The target was chemosensory protein 7 from Scleroderminae: MKSIIVIFTVFAIVFAQESTPEYYTGKWNDLNTHDIVDNARLFKKYKQCIMAETNTGCPQEVIELKKVLPEALETVCAKCSPVQVEKIRDTLKYVCEKRKTDFDDILKHIDPEGTHRPKFEEKFGNLGC

The starting binder was a nanobody: QVQLVESGGGLVQAGGSLRLSCAASGITVSTWEMGWYRQAPGKERELVAGIDAGDGDTYYADSVKGRFTISRDNAKNTVYLQMNSLKPEDTAVYYCAADDGKNFDWDYWGQGTQVTVSS

In silico complex, binder last:
Amino acid sequence: MKSIIVIFTVFAIVFAQESTPEYYTGKWNDLNTHDIVDNARLFKKYKQCIMAETNTGCPQEVIELKKVLPEALETVCAKCSPVQVEKIRDTLKYVCEKRKTDFDDILKHIDPEGTHRPKFEEKFGNLGC
Amino acid sequence: QVQLVESGGGLVQAGGSLRLSCAASGITVSTWEMGWYRQAPGKERELVAGIDAGDGDTYYADSVKGRFTISRDNAKNTVYLQMNSLKPEDTAVYYCAADDGKNFDWDYWGQGTQVTVSS
């Protein structure tokens, strides 16, 4: 092993040990998303807020989600923690299972060109719907 | 003064039907969100059905989908709950509720009407 190669390898390991980038934070991280989806009125209000151009009458956790959503879509969730990715996948699967028409409406709104979903599924796994 | 007055409750055999009415005053049912909730003895009040302000889009609890229908008559300023294929577990006090759409709380509630479904 040449000394130069060992030095570059050690630098790569040292830089890889630096702290991870900060992940998204917000009140939406603590949501029980299955309970929200199971509550017909609450889910309808969340859907309306996500699809609206304004934040009038929106829950604070949805306002916070809408702030990060464009970046998360564009970067394929680069700043999402592994736990957040799992929660996103679980929630999307549940909405698709229980509320398929609403799922399609939301997806058409947030991903109108259909380009973000395939990238997410390639990186994190198929949603199965 | 806002008032919501429920009527049409009573005793009915399982498999039967009832239509509940909620006569509103002080608000306009076409521009407010209207809903039906129910509370069985020893249980928490739960959503049954709702109808949105404006477009009149409807939503239902899973337990009543396909059996219950919410509707409104704007001329009478009244909201209805048509209850078909009634089951003993539908036994409860049924409440009408109204909300102007500015937050998630319901602004007004009626006094309730008793529905009892015998087996």
């Amino acid at each position: 092993m040449k000394s130069i190669i060992v030095i570059f390898t050690v630098f790569a390991i040292v830089f890889a040990q630096e702290s991870t980038p900060e992940y998204y934070t917000g009140k939406w991280n603590d949501l029980n998303t299955h309970d929200i989806v199971d509550n017909a009125r609450l889910f309808k209000k969340y859907k309306q807020c996500i699809m609206a151009e304004t934040n009038t009458g929106c829950p604070q956790e949805v306002i916070e989600l809408k702030k990060v959503l464009p970046e998360a879509l564009e970067t394929v969730c680069a700043k999402c923690s592994p736990v957040q990715v799992e929660k996103i996948r679980d929630t999307l699967k549940y909405v698709c299972e229980k509320r398929k028409t609403d799922f399609d409406d939301i997806l058409k709104h947030i991903d109108p060109e259909g380009t973000h979903r395939p990238k997410f599924e390639e990186k994190f796994g198929n949603l199965g719907c | 003064q806002v008032q919501l007055v429920e009527s049409g409750g009573g005793l009915v055999q399982a498999g039967g039907s009832l239509r509940l009415s909620c006569a509103a005053s002080g608000i306009t049912v076409s521009t407010w969100e209207m809903g039906w909730y129910r509370q069985a003895p020893g249980k928490e009040r739960e959503l049954v059905a709702g109808i949105d302000a404006g477009d009149g889009d409807t939503y239902y609890a899973d337990s009543v989908k396909g059996r219950f229908t919410i509707s409104r008559d704007n001329a009478k300023n009244t909201v209805y709950l048509q209850m078909n294929s009634l089951k003993p577990e539908d036994t409860a006090v049924y409440y009408c509720a109204a909300d102007d759409g500015k937050n998630f709380d319901w602004d007004y509630w009626g006094q309730g009407t008793q529905v009892t479904v015998s087996s």

The site was a mostly helical, basic patch around target Arg41, Lys44 and Lys45. Binder Glu33, Asp52, Asp57 and Asp99 formed salt bridges there, while Tyr59, Phe104 and Trp106 supplied aromatic packing. Numbering runs sequentially along each chain. Nothing was measured in the laboratory, and all structures and outcomes were computed.

The first mutant combined D52L, D105E and W106Y and was predicted to bind more tightly than the start. In CDR2, Leu52 gave up a salt bridge to target Lys44 and a hydrogen bond to Gln48 but packed against both, while binder Asp57 gained a salt bridge to Lys47. In CDR3, Tyr106 lay against target Arg41 as tryptophan had, and position 105 still lacked a steady contact. All three were carried into the running best, with their separate contributions unknown.

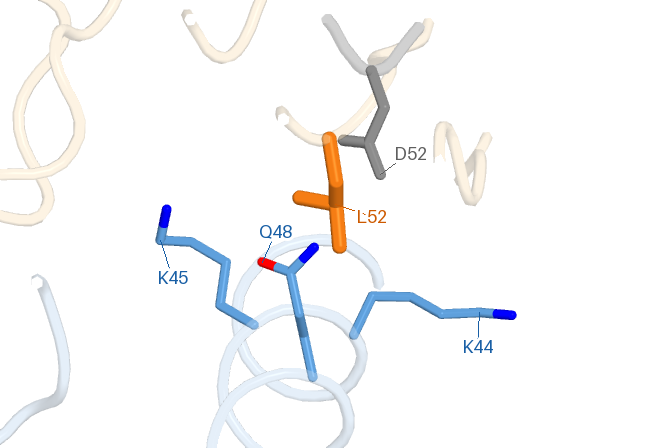
D52L is shown beside target Lys44, Lys45 and Gln48, with the old side chain gray, the new one orange and target residues blue. The close-ups each come from a single predicted structure, whose polar contacts are dashed; a bond that most other predictions lack is treated as absent in the text.

Y59D alone was predicted to bind far more weakly, and no reliable pose emerged. In CDR2, Tyr59 had rested on target Ala40, Arg41 and Lys44 and hydrogen-bonded to Arg41. A complementary charge apparently could not replace the ring's broad contact with those long side chains.

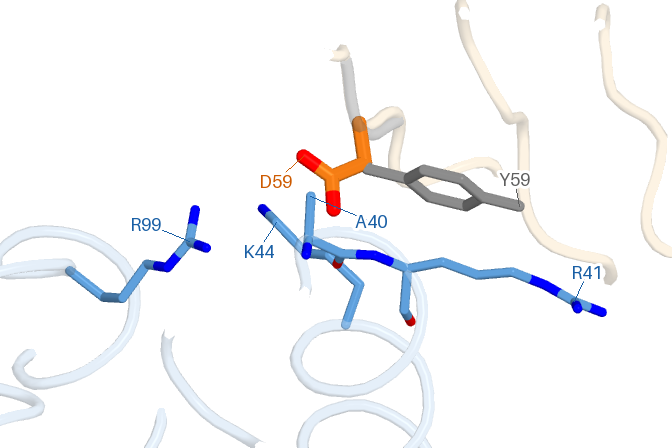
Y59D is overlaid on the earlier pose beside target Ala40, Arg41, Lys44 and Arg99.

L52P, D55P and D99N together came out far behind in the prediction. They altered the leucine against target Lys44, a hydrogen-bond partner of Gln48 and a salt-bridge partner of Arg41. Two prolines may have distorted CDR2, but the complex was too uncertain to tell.

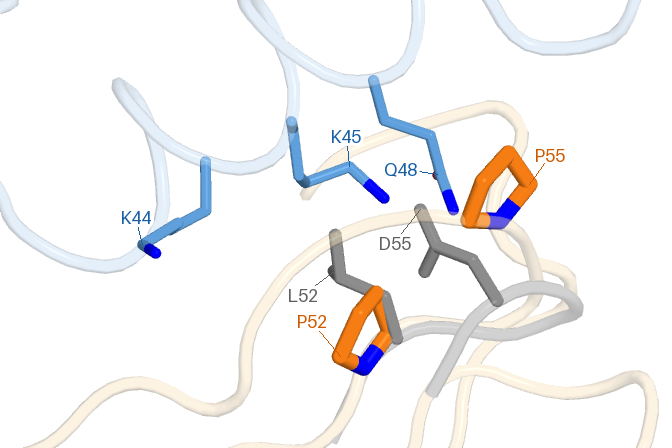
L52P and D55P are overlaid on the earlier pose near target Lys44, Lys45 and Gln48.

With D55L, Y59R and D99N, the nanobody was predicted to bind much worse and had no dependable placement. Leucine could not reproduce the side-chain hydrogen bonding of Asp55, a partner of target Gln48, and arginine at position 59 was plausibly repelled by target Arg41 and Lys44.

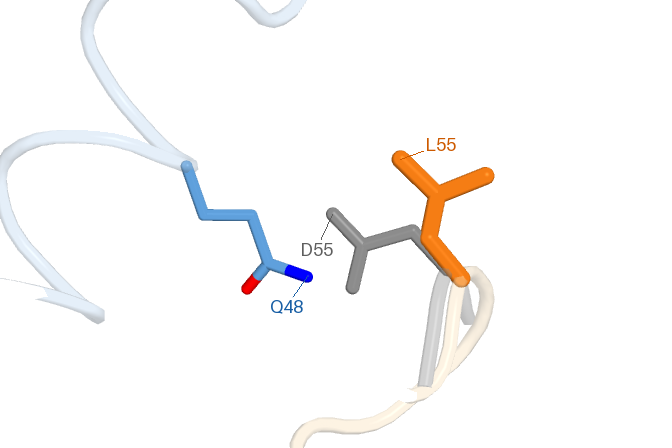
D55L is overlaid on the earlier pose next to target Gln48.

The mutant carrying E33D, A53V and Y59P was predicted to bind far more weakly, with its pose unresolved. Glu33 in CDR1 had bridged target Arg41 and Lys45, and the Ala53 backbone had hydrogen-bonded to Gln48. The shorter acid may have lacked reach, although losing Tyr59 could have sufficed.

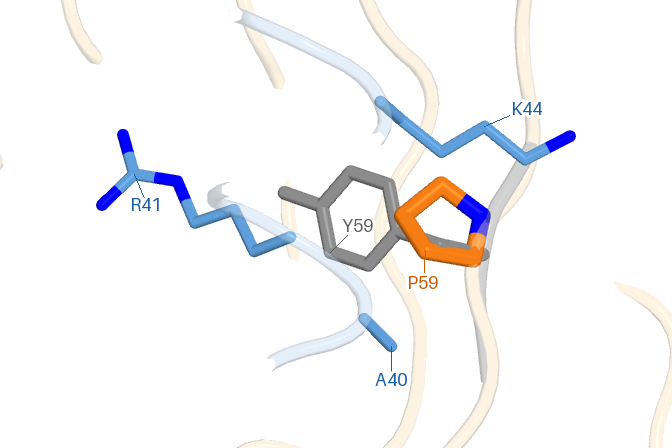
Y59P is overlaid on the earlier pose beside target Ala40, Arg41 and Lys44.

E33I, L52I and Y59F fell far behind in the prediction and gave no trustworthy complex. Although conservative at positions 52 and 59, the set removed both the acid paired with target Arg41 and Lys45 and the hydroxyl that probably bonded to Arg41.

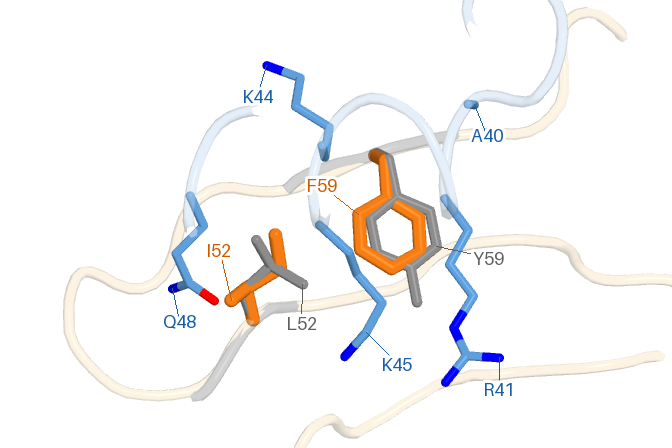
Y59F and L52I are overlaid on the earlier pose among target Ala40, Arg41, Lys44, Lys45 and Gln48.

Much weaker binding was predicted for D57S, T58N and F104L. Asp57 had paired with target Lys44 and Lys47, Thr58 had only grazed Lys44, and Phe104 in CDR3 had nestled against Leu42, Lys45 and Pro59. Lost charge or reduced nonpolar packing could have been responsible, but no firm pose distinguished them.

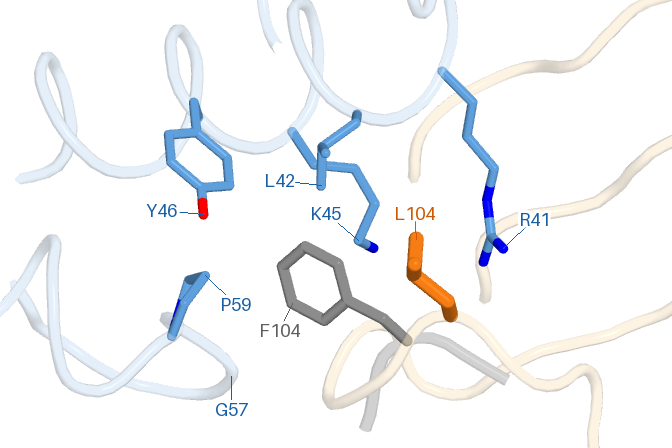
F104L is overlaid on the earlier pose among target residues including Leu42, Lys45, Tyr46 and Pro59.

A mutant with E33P, D57V and Y59W was predicted to bind far worse and could not be placed with confidence. It removed acids serving target Arg41, Lys44, Lys45 and Lys47, and its larger ring may have fitted poorly beside Ala40.

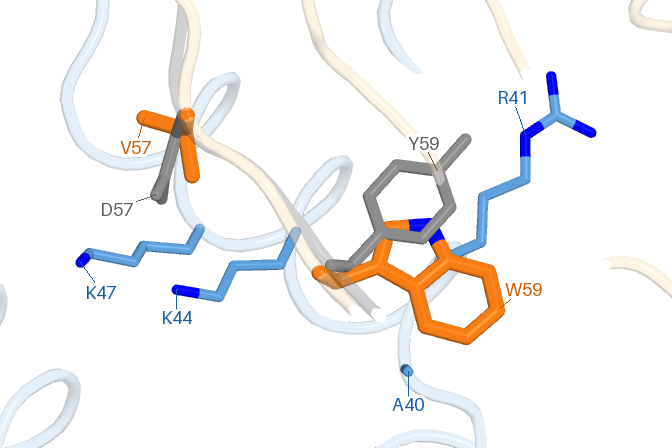
Y59W and D57V are overlaid on the earlier pose near target Ala40, Arg41, Lys44 and Lys47.

D99Q alone came out ahead in the prediction and joined the running best. This CDR3 position exchanged a salt bridge to target Arg41 for glancing contact with Arg41 and Lys45, so the contacts did not explain the gain. With binder Glu33 already pairing with Arg41, a neutral amide may have been less costly to shield from water than another acid.

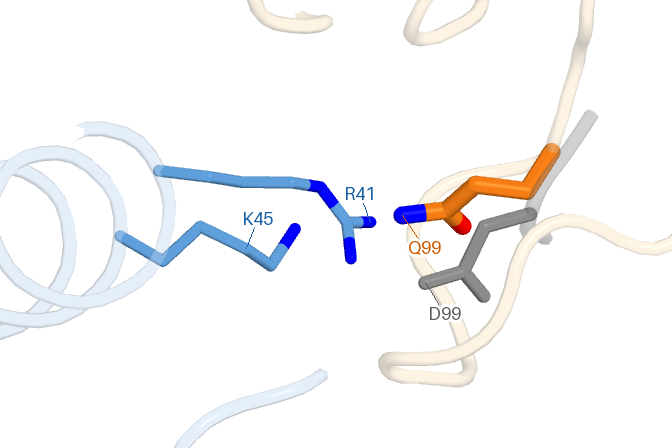
D99Q is shown with target Arg41 and Lys45.

W32Y, A53P and Y106W left predicted binding about level and were not retained. Position 32 in CDR1 had no lasting target contact with either ring, Pro53 preserved the backbone hydrogen bond to target Gln48, and Trp106 still lay on Arg41. Binder Leu52 gained packing against Lys45 without evident net benefit.

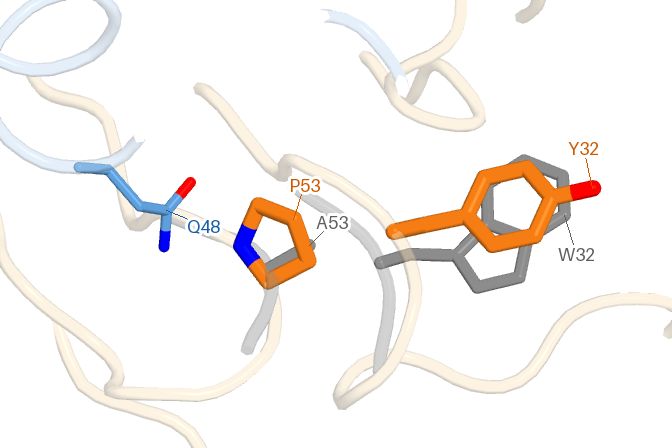
A53P and W32Y are shown with target Gln48.

The combination of D57W, Y59L and K102E was predicted to bind much more weakly, with no settled pose. Binder Lys102 had made no steady contact, so the likelier causes were the loss of Asp57's salt bridges and of Tyr59's ring, both of which had engaged target Lys44.

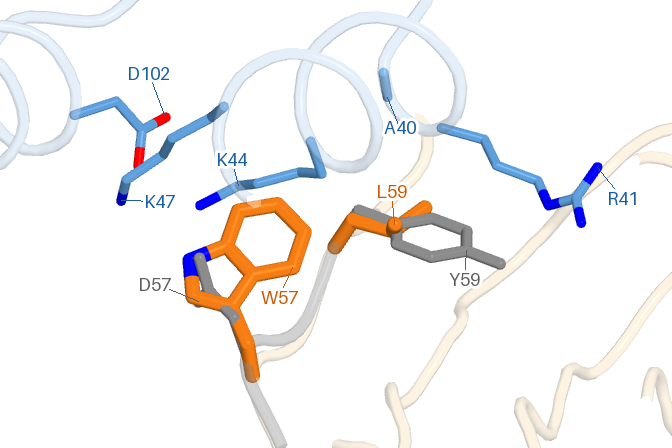
D57W and Y59L are overlaid on the earlier pose near target Ala40, Arg41, Lys44, Lys47 and Asp102.

Y59F, F104Y and Y106R came out far behind in the prediction, and their geometry was uncertain. Position 59 lost its hydroxyl, position 104 gained one on the ring that had met target Leu42, and position 106 became positive where it had touched Arg41. Any of these could have been unfavorable.

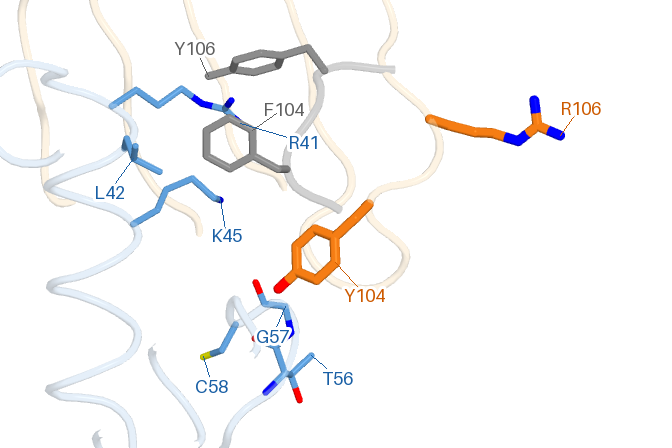
F104Y and Y106R are overlaid on the earlier pose near target residues including Arg41, Leu42 and Lys45.

Far worse binding was predicted for T58S, Y59G and F104G, which yielded no credible pose. Serine could in principle have kept Thr58's backbone hydrogen bond to target Lys44. The glycines, however, removed rings covering Ala40, Arg41, Leu42, Lys44 and Lys45, and probably loosened both binder loops.

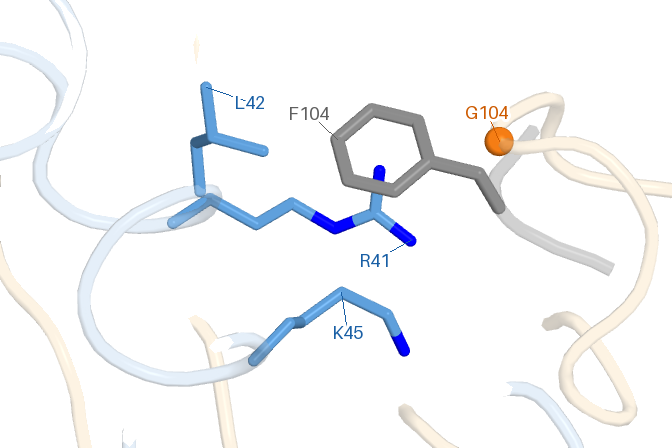
F104G is overlaid on the earlier pose beside target Arg41, Leu42 and Lys45.

With E33I, G54A and Y106W, the nanobody was predicted to bind far more weakly and had no clear placement. Y106W had been tolerated earlier and Gly54 had lacked a steady contact, which pointed to the loss of Glu33's salt bridges to target Arg41 and Lys45. Loop strain from Ala54 also remained possible.

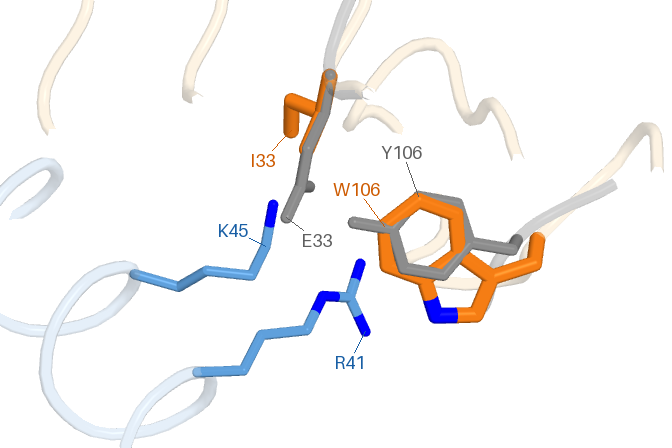
E33I and Y106W are overlaid on the earlier pose beside target Arg41 and Lys45.

A53P, Q99N and Y106W together were predicted to bind far more tightly, and this mutant became the running best. Asn99 still only brushed target Arg41 and Lys45, Trp106 lay against Arg41, and binder Glu33 gained packing on Lys45. Hydrogen bonds from positions 53 and 55 to Gln48 and from Thr58 to Lys44 disappeared, so the contacts explained the large gain poorly. The earlier level result with A53P and Y106W suggested a role for Asn99, but that mutant had also carried W32Y.

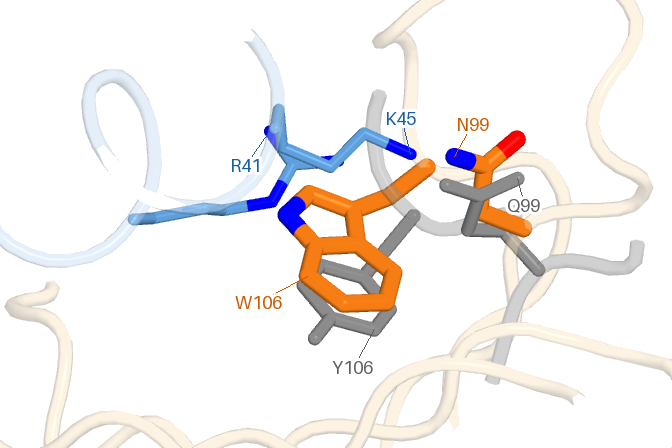
Q99N and Y106W are shown with target Arg41 and Lys45.

L52E, N99D and N103G came out far behind in the prediction. Glu52 packed against target Lys44 but no longer Gln48, Asp99 regained its salt bridge to Arg41, and position 103 shifted its faint contact from Gly57 to Arg41 and Lys45. In the binder framework, Leu47 met target Ala40 and Asp62 paired with Lys98. However, Glu33 lost its packing on Lys45, and Asp57 lost its packing on Lys44 and its bridge to Lys47, which may have outweighed those additions.

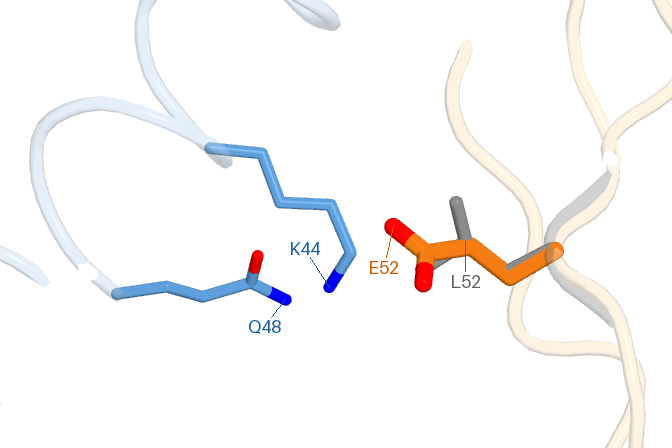
L52E is shown near target Lys44 and Gln48, with the old binder laid onto the new pose.

The overall best design carried D52L, A53P, D99N and D105E and was predicted, with a confident interface, to bind far better than the start: QVQLVESGGGLVQAGGSLRLSCAASGITVSTWEMGWYRQAPGKERELVAGILPGDGDTYYADSVKGRFTISRDNAKNTVYLQMNSLKPEDTAVYYCAANDGKNFEWDYWGQGTQVTVSS

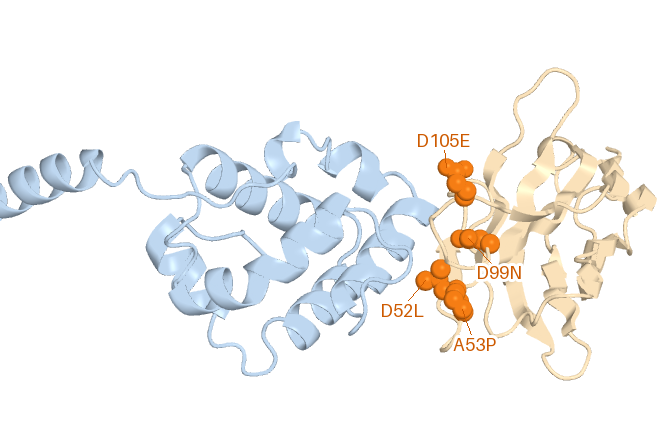
The final complex is shown with the target pale blue, the binder pale orange and side chains that differ from the start as orange spheres.

Against this target, the predictions favored a few well-placed acids among nonpolar side chains. The acids were binder Glu33, facing target Arg41 and Lys45, and Asp57, facing Lys44 and Lys47 despite nearby target Asp102. Packing came from binder Tyr59 on Ala40, Arg41 and Lys44, Phe104 on Leu42, Lys45, Tyr46, Cys49 and Pro59, Leu52 on Lys44 and Gln48, and tryptophan or tyrosine at 106 on Arg41. Single replacements supported tyrosine at 59 and a neutral amide at 99, each over aspartate; the other preferences were inferred from combinations. The predictions disfavored mutants that replaced Glu33, Asp57, Tyr59 or Phe104, or that returned acids to positions 52 and 99, even on so basic a surface.